Substitutions in a minibinder against a UBC core domain

The starting design is a 94-residue minibinder that pairs its first strand with a strand of its target, a eukaryotic UBC core domain-containing protein, and rests its first helix alongside. The structures are modeled, so every effect on binding is a prediction, not a measurement.

Target: MRHWTGTIIGPPNTVHDGRIYTLKIYCDENYPNKPPQVRFETRVAMNGVSDTGVVDLQRFPLLASWNREDTMEKVLVVLRREMASPANRKLPQPQEGTIY

Starting design: MSEEERIEKIARKIYEILKKLEGKDVEVFVFQPESEEDDGEEYYYLRATVPDVPKTFRIKSKSLSEIEKFLESENAGEYFLGDGEDEEEEELLQ

Co-folded model of the target and the binder:
């Protein structure tokens, strides 16, 4: 299993604006035929992320239909863009920079 | 300063540079492998994309200090205006 740390910046015009998020990304031998396991290290409140930071990729339509051409970068792109969705854009957040 | 704090500052610096140059939001990602592979080298992979434009900026480096120095240089803007040589590093992220 290969382990990655990913870093993203919250999108503008959201409660996530400018916040730095670190994620752990685990790719086993089936990646990219199957999606990676993804977990936020930096606390975030958004749909599809559990109260321990685990990302349920099935909750994100573009990731639920995973194919082998998809990458861990696409996962972060989709997660960052979902922060700006109507459901998440104004969702109250934990204190900035806290971790699980 | 911890490595994580340095990476966060680097990511923010790249975001600010590119957002200024592009005049709109830019998606910046930093990837760092945690486990060693057979070659035993660690690399920092910085990727930035401009939404709705097939344009990707990439930096691959063994040294945060090299990346930090590069971002302070006059050449940082020119690098980020470079062409589509972005496919060379994608193999490591797939």
């Amino acid at each position: 299993m290969r382990h990655w740390t990913g870093t993203i910046i919250g999108p503008p015009n959201t409660v996530h604006d400018g916040r730095i998020y670190t994620l752990k990304i685990y790719c086993d031998e089936n990646y990219p035929n199957k999606p990676p396991q993804v977990r936020f290290e930096t606390r975030v409140a958004m749909n599809g992320v559990s109260d321990t930071g685990v990302v349920d990729l099935q909750r994100f339509p573009l990731l639920a239909s995973w194919n082998r051409e998809d990458t861990m970068e696409k996962v972060l792109v989709v997660l960052r863009r979902e922060m700006a969705s109507p459901a998440n854009r104004k969702l109250p957040q934990p204190q900035e920079g806290t971790i699980y | 300063m911890s490595e994580e704090e340095r990476i966060e500052k680097i990511a923010r610096k790249i975001y600010e540079i590119l957002k200024k140059l592009e005049g709109k939001d830019v998606e910046v990602f930093v990837f760092q492998p945690e486990s060693e592979e057979d070659d035993g080298e660690e690399y920092y992979y910085l990727r930035a994309t401009v939404p709705d434009v097939p344009k990707t900026f990439r930096i691959k480096s063994k040294s945060l200090s090299e990346i930090e120095k590069f971002l302070e240089s006059e050449n940082a803007g020119e690098y980020f205006l470079g062409d589509g040589e972005d496919e060379e590093e994608e193999e490591l992220l797939q």

Binder Val30, Gln32 and Glu34 form backbone hydrogen bonds with target Thr7, Thr5 and His3, while binder Phe29 and Phe31 reach a largely hydrophobic surface around target Leu76. All substitutions are in the binder.

What happens on changing proline 33 to leucine and valine 50 to serine? Pro33 touches target Trp4; Val50 has no steady contact. The design is predicted to bind far more tightly and becomes the running best. Leu33 meets target Arg2 and Trp4, and Ser50 grazes target Glu73. Removing proline, a poor strand former, may help, though neither substitution is tested alone.

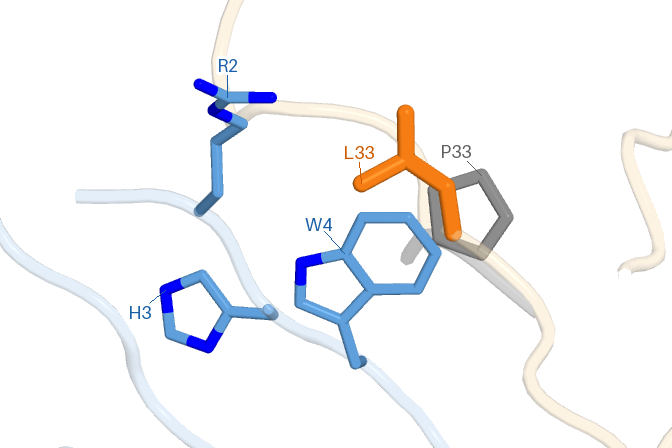
Proline 33 (old side chain, gray) to leucine (new, orange), with target Arg2, His3 and Trp4 (blue). These views use one predicted model apiece and draw its polar contacts as dashes; some don't hold up in repeat predictions, and the text doesn't count them.

How do alanine 11 to threonine and serine 50 to lysine fare? Helical Ala11 touches target Thr7, and loop residue Ser50 brushes target Glu73. Predicted affinity falls. Thr11 keeps its contact and Lys50 finds none, which hardly explains the decline.

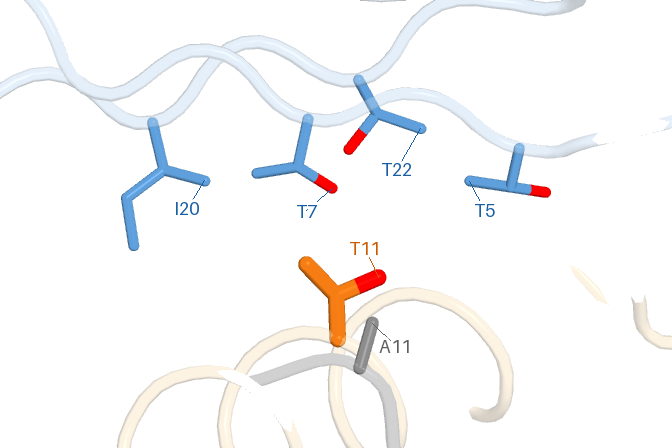
Alanine 11 to threonine near target Thr7 and Ile20, with the old binder overlaid on the new pose.

What about phenylalanine 29 to isoleucine with valine 30 to isoleucine? Phe29 lies against target Ile8, Leu76, Val77 and Arg80, and Val30 pairs with target Thr7. This trial is predicted to weaken binding greatly. Ile29 takes over that backbone pairing and Ile30 faces the target helix, suggesting that the strand slips out of register.

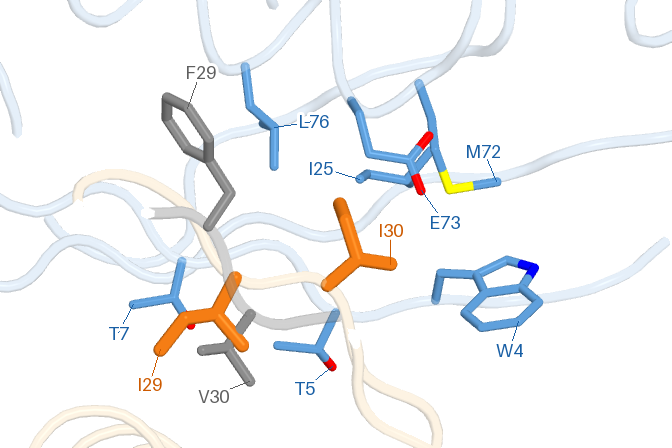
Phenylalanine 29 and valine 30, each to isoleucine, with target Trp4, Thr7 and Leu76.

What follows from valine 30 to isoleucine, phenylalanine 31 to tyrosine and leucine 33 to alanine? Val30 pairs with target Thr7, Phe31 contacts target Trp4, Ile25, Met72, Glu73 and Leu76, and Leu33 meets target Arg2 and Trp4. Predicted affinity rises, and all three join the running best. The pose shifts, Ile30 keeps the pairing, and Ala33 only grazes target Trp4. Tyr31 stays against the target helix and hydrogen-bonds to its Glu73, a plausible but unisolated source of the gain.

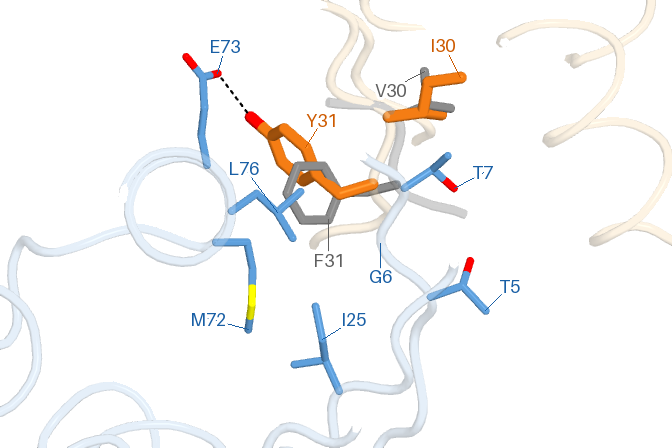
Phenylalanine 31 to tyrosine and valine 30 to isoleucine, with target Thr7, Met72 and Glu73.

How does binding respond to glutamate 4 to lysine, glutamine 32 to arginine and aspartate 86 to serine? Helical Glu4 touches target Thr5 and salt-bridges target Lys24. Gln32 rests on target Trp4 and hydrogen-bonds to the backbone and side chain of target Thr5; Asp86 has no partner. The combination is computed to be unfavorable. Lys4 moves to target Thr22 and Glu41, and Arg32 keeps only its backbone pairing, so either could be responsible.

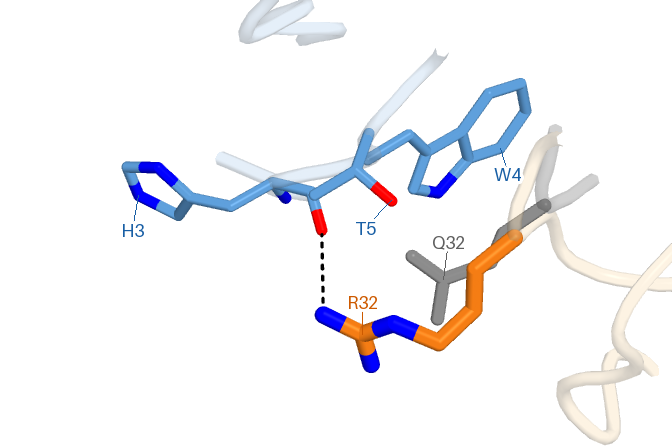
Glutamine 32 to arginine, with target His3, Trp4 and Thr5.

What if glutamine 32 to arginine, opposite target Thr5, comes with asparagine 75 to lysine, off the interface? Predicted affinity falls sharply. Arg32 keeps target Trp4 and bonds to target His3, but apparently cannot replace glutamine's side-chain bonds to Thr5.

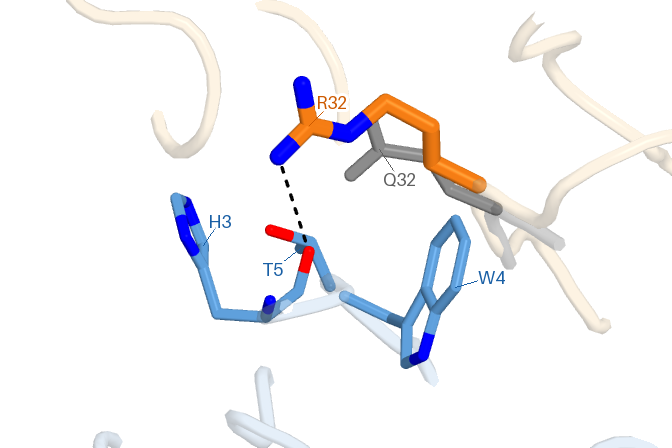
Glutamine 32 to arginine beside target His3, Trp4 and Thr5.

And if glutamine 32 to arginine accompanies lysine 9 to alanine, another position without steady contact? The design is predicted to bind much more weakly. Arg32 reaches the backbone of target His3, again giving up the side-chain bonds to target Thr5. The repetition implicates position 32.

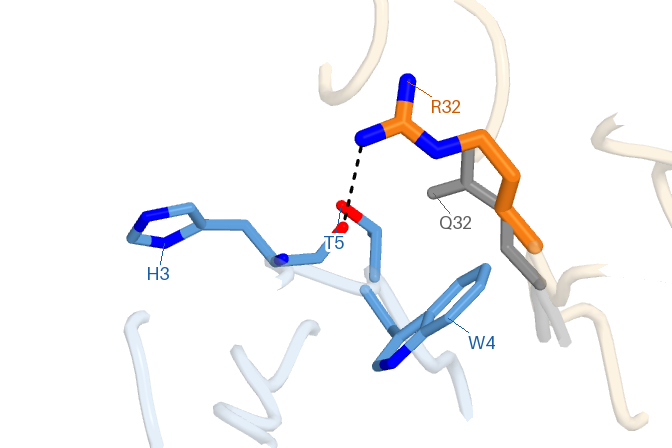
Target His3, Trp4 and Thr5 around the substitution of glutamine 32 to arginine.

What comes of glutamate 4 to lysine, glutamate 16 to asparagine and lysine 19 to arginine? Of these first-helix residues, only Glu4 engages the target, at Thr5 and Lys24. The trial is computed to be strongly unfavorable. Lys4 merely skims target Thr22 and Ile99, and Arg19 skims target Asp17. The lost salt bridge probably matters, and binder Gln32 also loses its side-chain bonds.

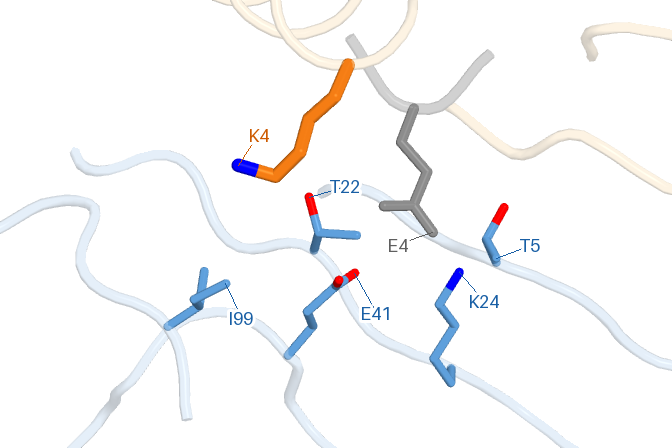
Glutamate 4 to lysine, with target Thr22, Lys24 and Ile99.

How does glutamate 4 to lysine fare alongside lysine 13 to arginine, at a noncontacting helix position? Predicted affinity falls steeply. Lys4 touches target Thr22, while the salt bridge and binder Gln32's side-chain bonds vanish again. An acid seems to suit target Lys24, despite target Glu41 nearby.

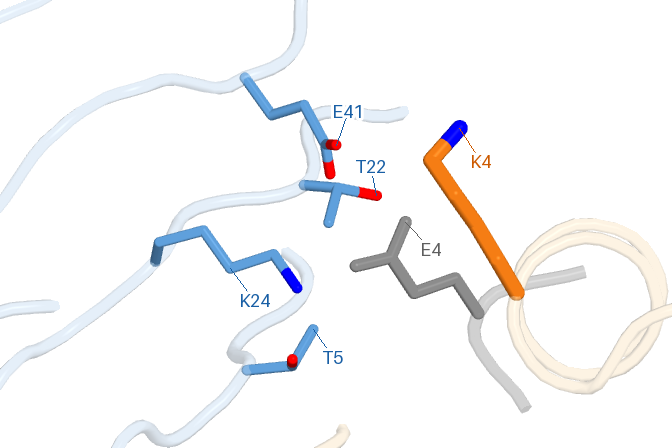
Glutamate 4 to lysine, with target Thr22, Lys24 and Glu41.

What do tyrosine 15 to aspartate and glutamate 42 to leucine do? Helical Tyr15 covers target Ile9 and Gly18; Glu42, on the second strand, touches and hydrogen-bonds to target Trp4. The pair is predicted to weaken binding. Asp15 still touches target Ile9 but approaches target Asp17, and Leu42 has no steady contact. Charge repulsion and the lost bond may both contribute.

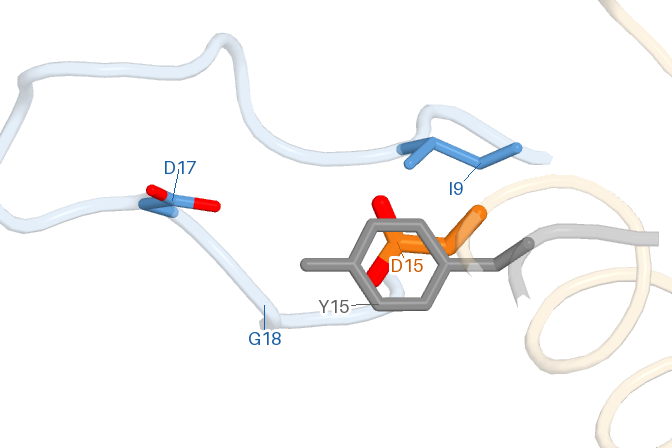
Tyrosine 15 to aspartate, with target Ile9, Asp17 and Gly18.

What of valine 26 to glutamate with glutamate 42 to arginine? Loop residue Val26 bonds through its backbone to target Arg80, and Glu42 holds target Trp4. This design is predicted to bind far more weakly. Glu26 keeps the backbone bond, but Arg42 leaves Trp4, and binder Asp25 loses target Pro12 and Arg80. Either disturbance could matter.

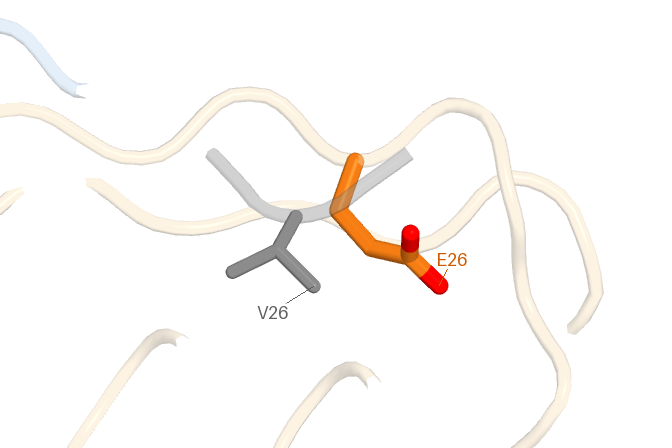
Valine 26 to glutamate, with no target residue near enough to draw.

Which way do tyrosine 31 to phenylalanine and glutamine 32 to lysine move binding? The old side chains hydrogen-bond to target Glu73 and Thr5, respectively. Predicted affinity falls a long way. Phe31 still lies on the target helix and Lys32 retains backbone pairing, but the side-chain bonds disappear, which is the likely cost.

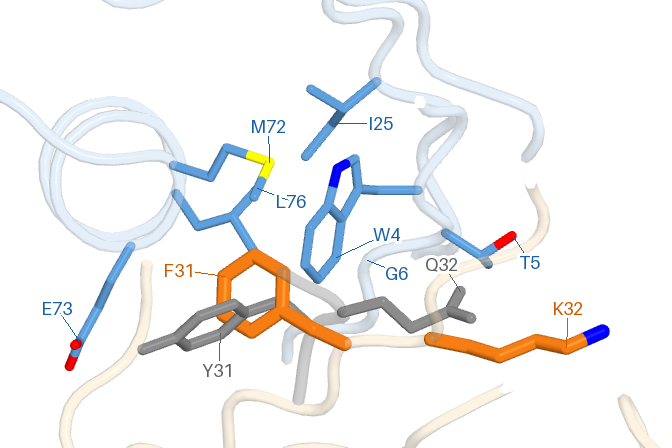
Tyrosine 31 to phenylalanine and glutamine 32 to lysine, with target Thr5 and Glu73.

What results from isoleucine 7 to valine, glutamine 32 to arginine and tyrosine 43 to asparagine? Ile7 brushes target Thr5 and Thr7, Gln32 holds target Trp4 and Thr5, and Tyr43 has no steady partner. The set is computed to be highly unfavorable. Val7 settles on target Thr7, but Arg32 keeps only backbone pairing and nears target Lys24, possibly adding repulsion.

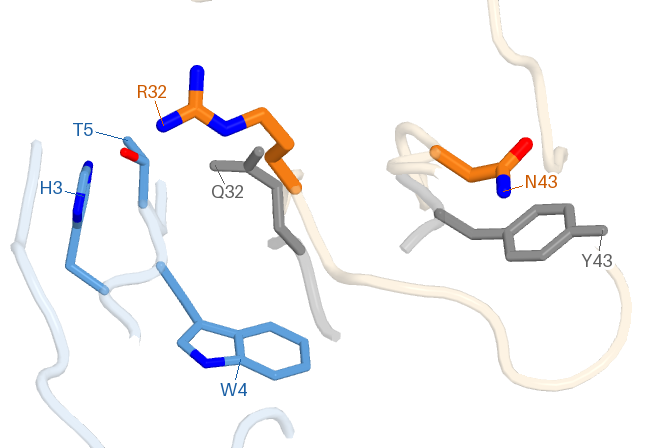
Glutamine 32 to arginine and tyrosine 43 to asparagine, with target Trp4 and Thr5.

How about arginine 12 to lysine, valine 28 to alanine and glutamate 34 to lysine? Arg12 touches target Ile20, bonds to target Gly18 and salt-bridges target Glu96. Val28 contacts target Ile9, and Glu34 touches target Trp4 and salt-bridges target Arg2. Together they are predicted to weaken binding. On the target, Lys12 keeps only Ile20, Lys34 keeps only Trp4, and Ala28 scarcely reaches Ile9, so the cost may be shared.

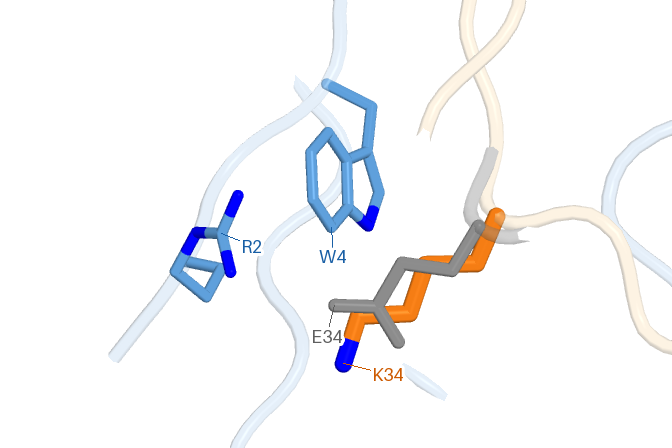
Glutamate 34 to lysine, with target Arg2 and Trp4.

What is the effect of glutamate 22 to tyrosine, tyrosine 31 to phenylalanine and glutamine 32 to arginine? Loop residue Glu22 has no partner, while Tyr31 and Gln32 bond to target Glu73 and Thr5. The trial is predicted to weaken binding greatly. In a shifted pose, Phe31 lacks the Glu73 bond. The Arg32 side chain bonds to target Thr5 but misses its backbone and nears target Lys24, suggesting that glutamine's particular fit matters.

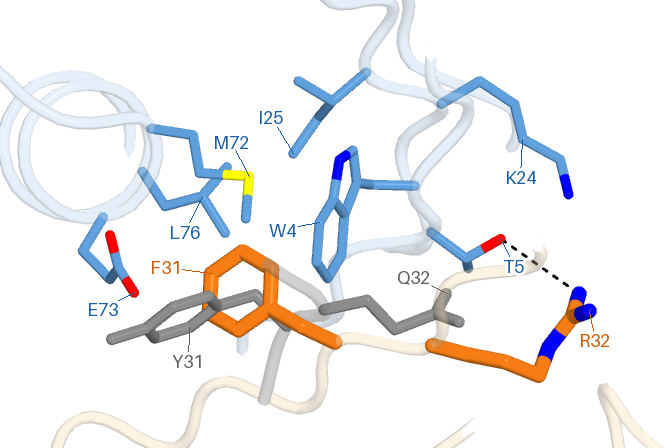
Tyrosine 31 to phenylalanine and glutamine 32 to arginine, with target Thr5, Lys24 and Glu73.

Where does phenylalanine 29 to isoleucine lead when paired with leucine 46 to valine? Phe29 contacts target Ile8, Leu76, Val77 and Arg80; Leu46 has no steady target contact. Predicted affinity falls. Ile29 keeps these partners except Arg80, so the larger ring probably fills the site better, though an effect of Val46 cannot be excluded.

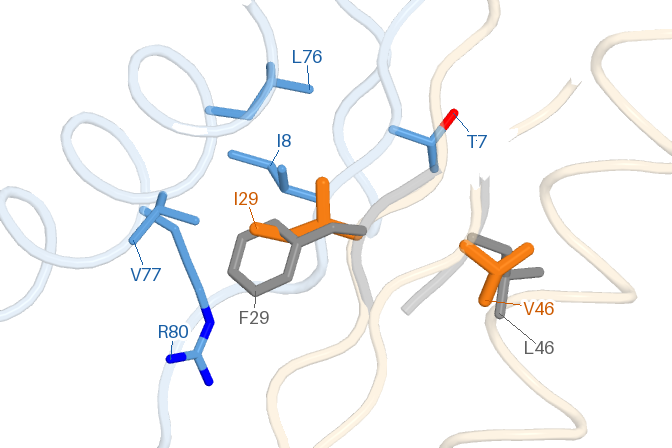
Phenylalanine 29 to isoleucine and leucine 46 to valine, with target Ile8, Leu76 and Arg80.

What happens with tyrosine 15 to tryptophan, glutamate 34 to lysine and glutamate 42 to aspartate? Tyr15 covers target Ile9 and Gly18, Glu34 pairs with target Arg2, and Glu42 bonds to target Trp4. The design is predicted to bind much more weakly. Trp15 preserves its contacts, but Lys34 faces Arg2 with a like charge, and Asp42 loses Trp4, perhaps because it is too short.

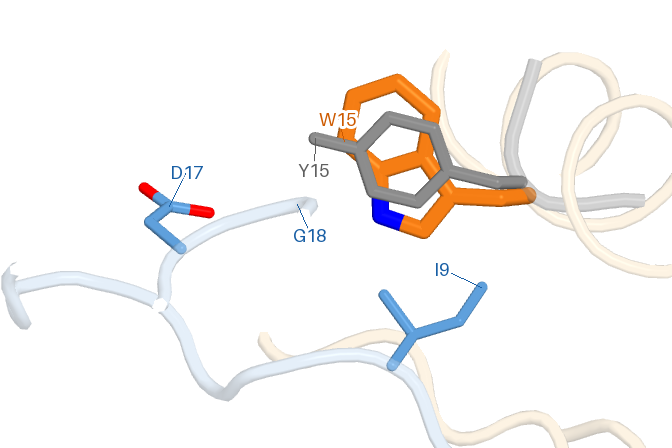
Tyrosine 15 to tryptophan, with target Ile9, Asp17 and Gly18.

The best design overall comes from the fourth trial. It carries Ile30, Tyr31, Ala33 and Ser50, has a confidently modeled interface, and is predicted to bind far more tightly than the start.

Final design: MSEEERIEKIARKIYEILKKLEGKDVEVFIYQAESEEDDGEEYYYLRATSPDVPKTFRIKSKSLSEIEKFLESENAGEYFLGDGEDEEEEELLQ

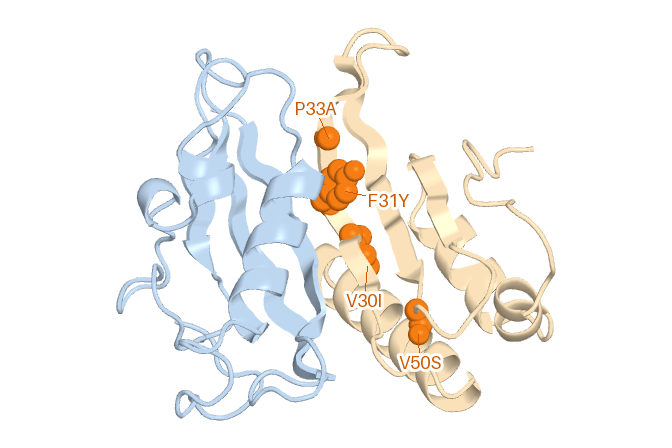
The final complex, with the target pale blue, the binder pale orange and side chains that differ from the start as orange spheres.

The predictions favor a binder strand paired in register with target Thr5 and Thr7. Along it, they prefer an aromatic ring at 29, tyrosine at 31 to reach target Glu73, glutamine at 32 for target Thr5, and probably a residue other than proline at 33. Around it, they favor glutamates at binder positions 4, 34 and 42, facing target Lys24, Arg2 and Trp4, with arginine at 12 for target Glu96 and an aromatic at 15 over target Ile9. These preferences are inferred from combined substitutions, but the predictions argue against positive charge at 4, 32, 34 or 42, an acid at 15, and a smaller side chain at 29.